# Nanobody mutations against a universal stress protein

The target is a universal stress protein from Cyanobacteriota.

Target sequence: MTWLKKKSVLIPIDFSEASYQAIAPAKEYVEELSSLKLIHVLAPLHPADPAAIWGTLSDDERKQKVQEFLTQKLSEMGYEGAQIEVAIGDPANKIIDYSQTVEADLIVMSSHDRKEISRLLLGSVAERVVRLAHCPVLILK

Starting nanobody, numbered sequentially along the chain: QVQLVESGGGLVQVGGSLRLSCVVSGSDFGDYLIGWYRQAPGKRREMVADILGKDLPFYAGSVKGRFTISRDNAKKTSYLQMNNVKPEDTGVYYCRLEAFIPYWGQGTQVTVSS

Every structure and binding outcome here is predicted, and none has been measured.

## Candidate 1: L52S

Does L52S in CDR2 do anything to binding at all?

Prediction: Yes, it weakens it greatly. The leucine rests against target F15, V66 and F69, and with serine the model finds no convincing placement for the binder. A small polar side chain probably cannot cover this hydrophobic patch. The starting design remains the parent, the best design so far.

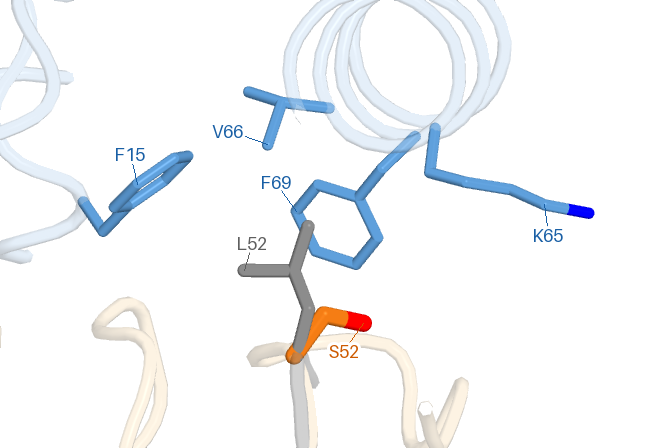
L52S overlaid on the parent's pose near target F15, K65, V66 and F69, with the old side chain gray, the new one orange and target residues blue. In every panel, a dashed line is a polar contact in that particular model; the description keeps to bonds found in a majority of the models.

## Candidate 2: P102V

What verdict would you give P102V in CDR3?

Prediction: Favourable; binding goes up. Proline makes no consistent contact, and valine only grazes target A43. Elsewhere, binder V2 gains target I117, Y32 gains F15, and F100 trades M109 for P91. The benefit may be indirect, with the loop settling differently once freed of proline's ring. This becomes the parent.

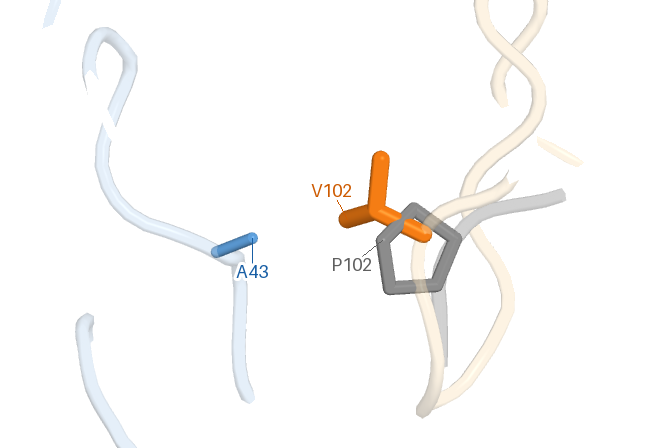
P102V beside target A43.

## Candidate 3: S27P/D28Q

If S27P/D28Q in CDR1 were the only difference from the parent, would binding remain the same?

Prediction: Yes, roughly. Position 27 gives up a faint touch on target I117, and position 28 moves from target K115 to S16 and E17. The binder repositions, its V2 leaving target I117 and its I101 leaving L121. Gains and losses may cancel, and the parent stays.

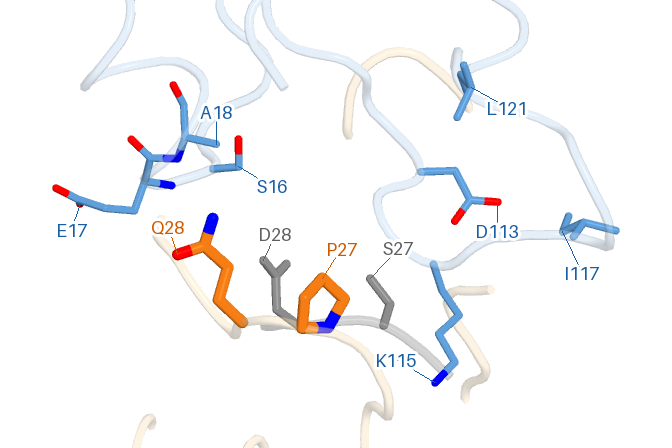
S27P/D28Q among target S16, E17, K115 and I117.

## Candidate 4: D31I

Does D31I in CDR1 make this a better or a worse binder?

Prediction: A much worse binder. The aspartate hydrogen-bonds to target Y20, forms a salt bridge with K73 and lies against F15 and F69, while its backbone bonds to that of F15. With isoleucine, no reliable complex emerges. A hydrocarbon cannot replace the carboxylate's polar bonds, which likely explains why. The mutation is dropped.

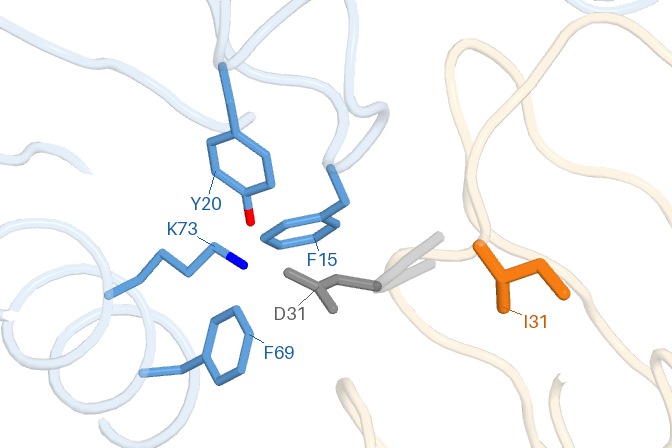
D31I overlaid on the parent's pose near target F15, Y20, F69 and K73.

## Candidate 5: D31L/R96Q

Tell me plainly: does D31L/R96Q, in CDR1 and CDR3, help or harm binding?

Prediction: It harms it severely. Glutamine removes a positive charge close to target R62, which might ease repulsion, but leucine cannot keep the side-chain bonds to target Y20 and K73. The binder's placement becomes uncertain. Given D31I, position 31 is the likely cause, and R96Q cannot be judged separately. Neither is kept.

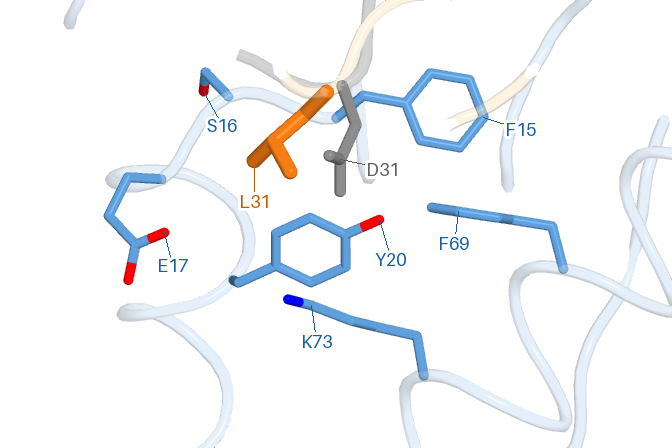
D31L near target F15, Y20, F69 and K73.

## Candidate 6: D50Y

Can you tell me whether D50Y in CDR2 damages the interface?

Prediction: No, binding likely holds. The aspartate has no lasting partner, whereas tyrosine meets target W54, as do binder L33 and M47 in an adjusted pose. However, binder Y37 loses target L45, L56 loses K65, and R96 moves away from R62. The new aromatic contact seems to be part of an even trade, so the parent stands.

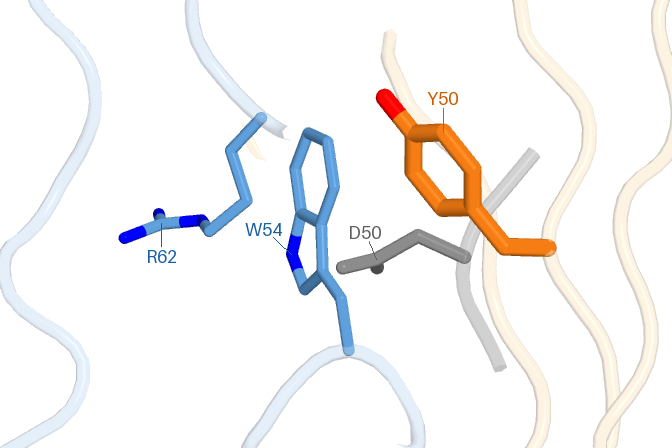
D50Y with target W54 and R62.

## Candidate 7: G53R

Does G53R in CDR2 have any effect on binding?

Prediction: Yes, it weakens it sharply. Glycine just brushes target F69, and arginine leaves the model without a dependable binding mode. There may be no room for a long charged side chain, or the loop may need glycine's unusual backbone angles. Glycine stays.

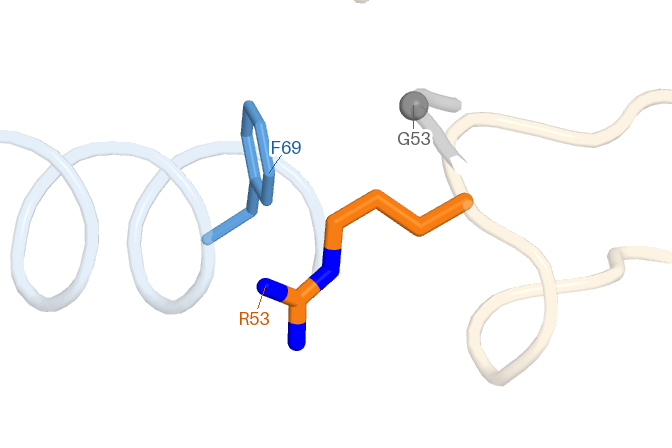
G53R beside target F69.

## Candidate 8: E98T

What is your verdict on E98T in CDR3?

Prediction: Unfavourable; binding goes down. Glutamate lies along target L42 and A43, hydrogen-bonds to the A43 backbone and pairs with R62. Threonine only skims target D14 and A43, and as the binder moves, its F100 loses target P91. Threonine seems to lack the reach and charge for this site, and is not retained.

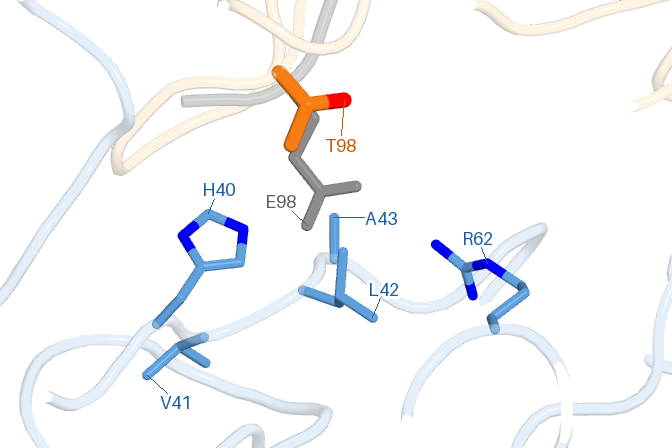
E98T near target L42, A43 and R62.

## Candidate 9: Y32A/I101L

With Y32A/I101L, in CDR1 and CDR3, as the only difference, would binding remain the same?

Prediction: No, it would increase. Tyrosine's contact with target F15 and S16 shrinks to a light touch on F15, and position 101 leaves target L121 to graze S124 and V125. The binder resettles: its D28 reaches target S16 and hydrogen-bonds to the E17 backbone, and its A99 meets D14. Contacts with target I117, L45 and K65 lapse.

Removing the ring may let CDR1 sit more favourably, but this candidate cannot separate the two mutations. Both are carried forward.

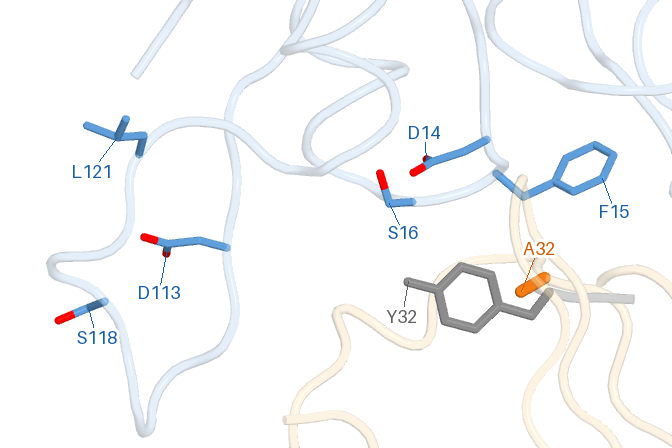
Y32A near target D14, F15 and S16.

## Candidate 10: A99L

Could you assess whether A99L in CDR3 gives a better or a worse binder?

Prediction: A better binder. Both residues touch target D14, but leucine comes with a changed pose. Binder A32 gains a backbone-to-backbone hydrogen bond with target F15, F100 gains a backbone hydrogen bond with D14, and L56 regains K65. Binder F100 leaves target H40 and P91, and D31 loses its packing against F15. The larger side chain may brace the loops for these new bonds. This is the new parent.

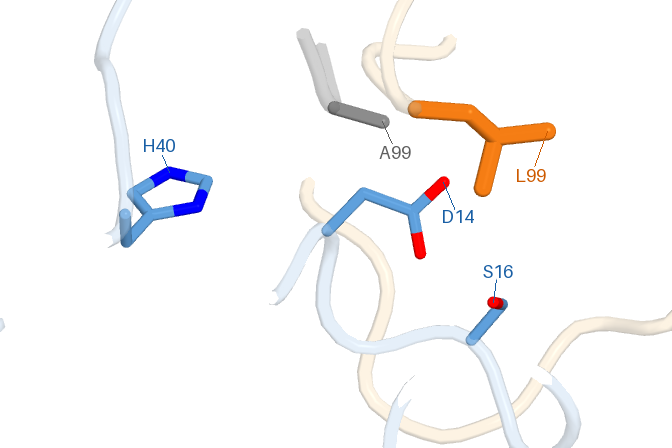
A99L with target D14, S16 and H40.

## Candidate 11: A32L

Put plainly, does A32L in CDR1 help or harm binding?

Prediction: It harms it greatly. Leucine contacts target S16, and binder M47 gains target L45, but binder positions 31 and 32 both lose their backbone bonds to target F15. Binder D28 also loses its bond to the target A18 backbone. Tyrosine was accommodated in an earlier pose, but the present arrangement appears to need a small residue. Alanine stays.

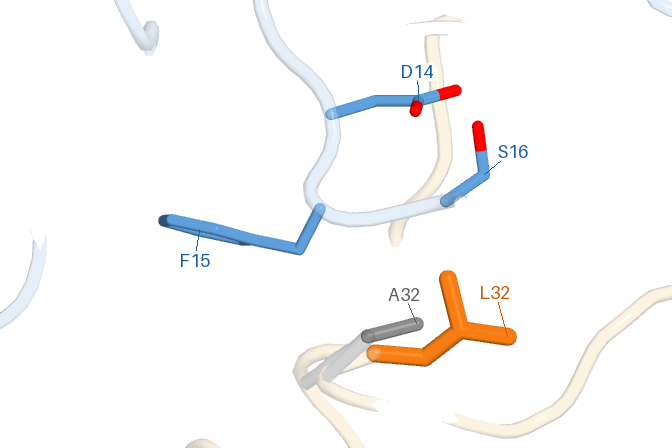
A32L near target D14, F15 and S16.

## Candidate 12: D31F/F100S

Would D31F/F100S, in CDR1 and CDR3, damage the interface?

Prediction: Yes, binding likely suffers badly. Position 31 gives up the carboxylate that engages target Y20 and K73, and position 100 the ring that nestles among target P12, D14, M109 and V125. No credible docking results. Either loss could be enough, so the blame cannot be divided. Both are discarded.

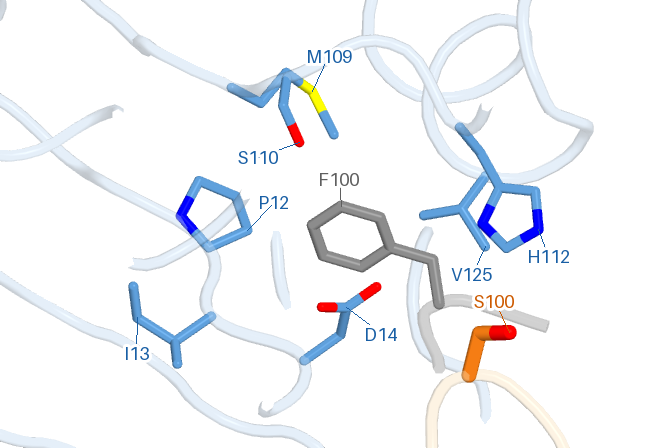
F100S among target P12, D14, M109 and V125.

## Candidate 13: D28S/V102A

Does D28S/V102A, in CDR1 and CDR3, do anything to binding?

Prediction: Yes, it weakens it. D28 lies against target S16 and E17 and hydrogen-bonds to the backbone of E17 and A18. Serine makes only glancing contacts, and alanine loses valine's faint touch on target A43. Binder R44 gains a bond to the target A48 backbone.

Aspartate suits the exposed backbone amides at the start of a helix, so its loss is a plausible cause, though V102A may contribute. The parent is unchanged.

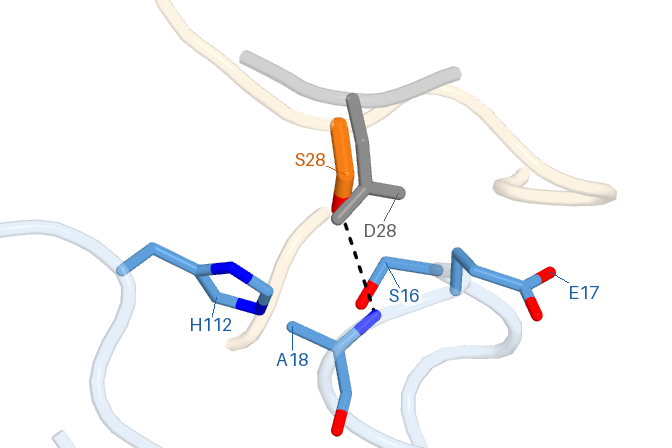
D28S near target S16, E17, A18 and H112.

## Candidate 14: L33W

How would you judge L33W in CDR1?

Prediction: Neutral; binding is about flat. Leucine hardly reaches target L42, whereas tryptophan presses against L42 and V66 and hydrogen-bonds to H40. Yet binder E98 loses its bond to the target A43 backbone, and binder E46 comes near the like-charged target D49. These costs may offset the better filling. The parent keeps leucine.

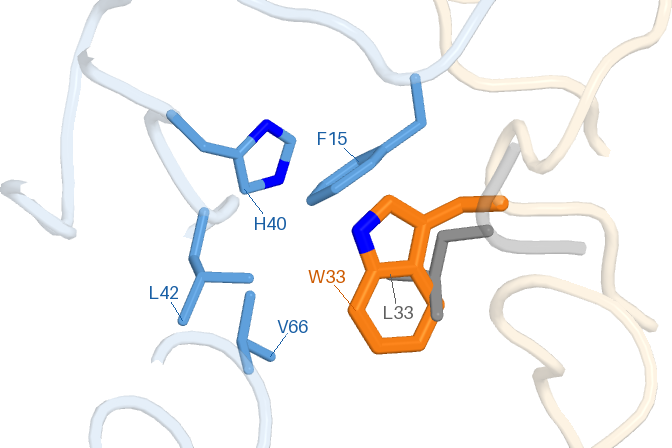
L33W among target F15, H40, L42 and V66.

## Candidate 15: L101I

If L101I in CDR3 were the only change, would binding stay the same?

Prediction: Yes, about the same. Leucine sits against target V125, while isoleucine lightly touches D113, K115 and V125. Binder Y37 and M47 pick up target L45. Since this reversal costs little, Y32A probably drove the gain in candidate 9, although the parent now also carries A99L. Leucine is retained.

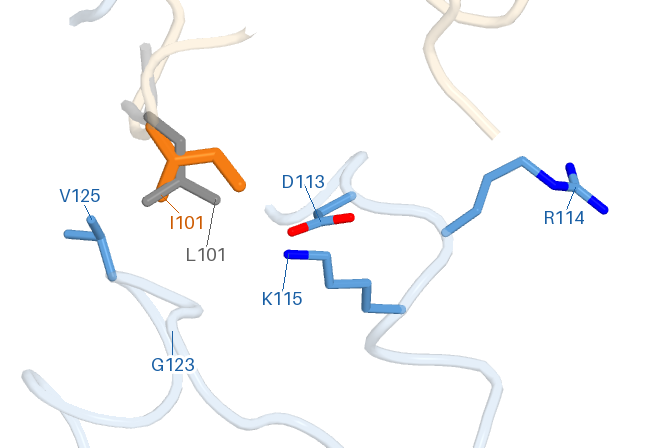
L101I near target D113, K115 and V125.

## Candidate 16: E98F/F100M

Does E98F/F100M in CDR3 turn this into a better or a worse binder?

Prediction: A far worse binder. F98 spreads along target H40, V41, L42 and A43 but loses glutamate's hydrogen bond. M100 keeps target P12, D14 and V125 and swaps M109 for P91, but its backbone bond to D14 disappears. The binder moves, and its A32 no longer bonds to target F15. Added nonpolar contact apparently cannot repay these losses, though neither mutation is isolated. Both are dropped.

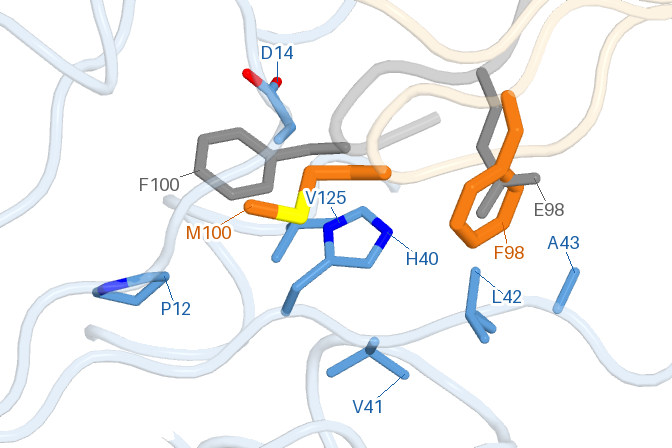
E98F/F100M near target P12, D14, H40, L42, A43 and V125.

## Candidate 17: D28L/F58K

In plain terms, does D28L/F58K, in CDR1 and CDR2, help or harm binding?

Prediction: It harms it heavily. Leucine's side chain cannot accept hydrogen bonds from the backbone of target E17 and A18. Lysine replaces a ring lying against target L57 and K65, and may repel the latter. The model cannot settle on a complex, and either mutation could be responsible. The parent stays.

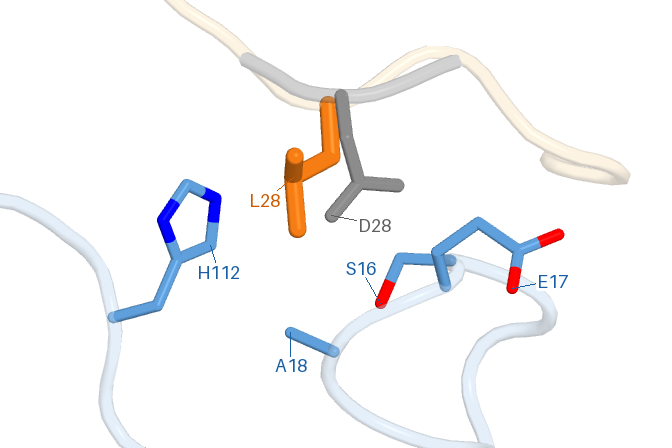
D28L overlaid on the parent's pose near target S16, E17, A18 and H112.

## The resulting design

Candidate 10 is the best overall, carrying Y32A/A99L/I101L/P102V. It is predicted to bind far better than the starting design, with a confidently modelled interface.

Final sequence: QVQLVESGGGLVQVGGSLRLSCVVSGSDFGDALIGWYRQAPGKRREMVADILGKDLPFYAGSVKGRFTISRDNAKKTSYLQMNNVKPEDTGVYYCRLELFLVYWGQGTQVTVSS

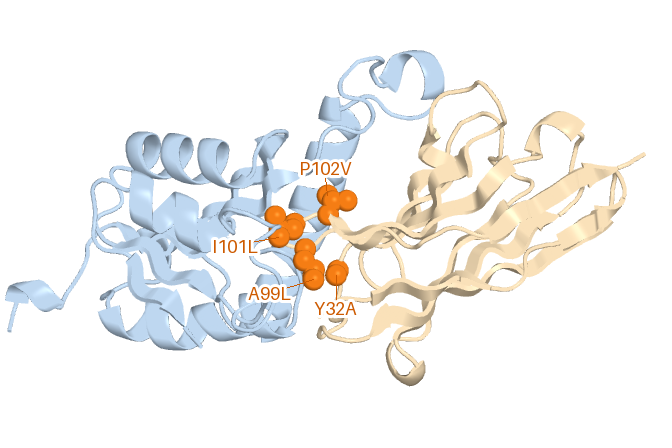
The whole final complex, with the target pale blue, the binder pale orange and side chains that differ from the start as orange spheres.

## What this target wants

The predictions favour a binder that hydrogen-bonds along the target's D14 to A18 stretch. In CDR1, that means aspartate at 31 for target Y20 and K73, and a small residue at 32 that allows backbone pairing with target F15. Aspartate at 28 also looks useful once it reaches the helix backbone, though it was only changed in pairs, and an earlier pose tolerated glutamine.

In CDR2, they favour leucine at 52 for the target's F15, V66 and F69 patch, with glycine at 53. Binder L56 and F58 extend the packing toward target K65. In CDR3, they favour glutamate at 98 for the target A43 backbone, leucine at 99 and valine rather than proline at 102. Binder F100 sits among target P12, M109 and V125, although its contribution was never isolated. Position 101 accepts leucine or isoleucine.

The predictions argue against hydrophobic replacements for binder D31, a small polar residue at 52 or 98, arginine at 53, and added bulk at 32 in the final pose. New aromatics at 33 or 50 bring no predicted gain, so an extra contact should be weighed against whatever it displaces.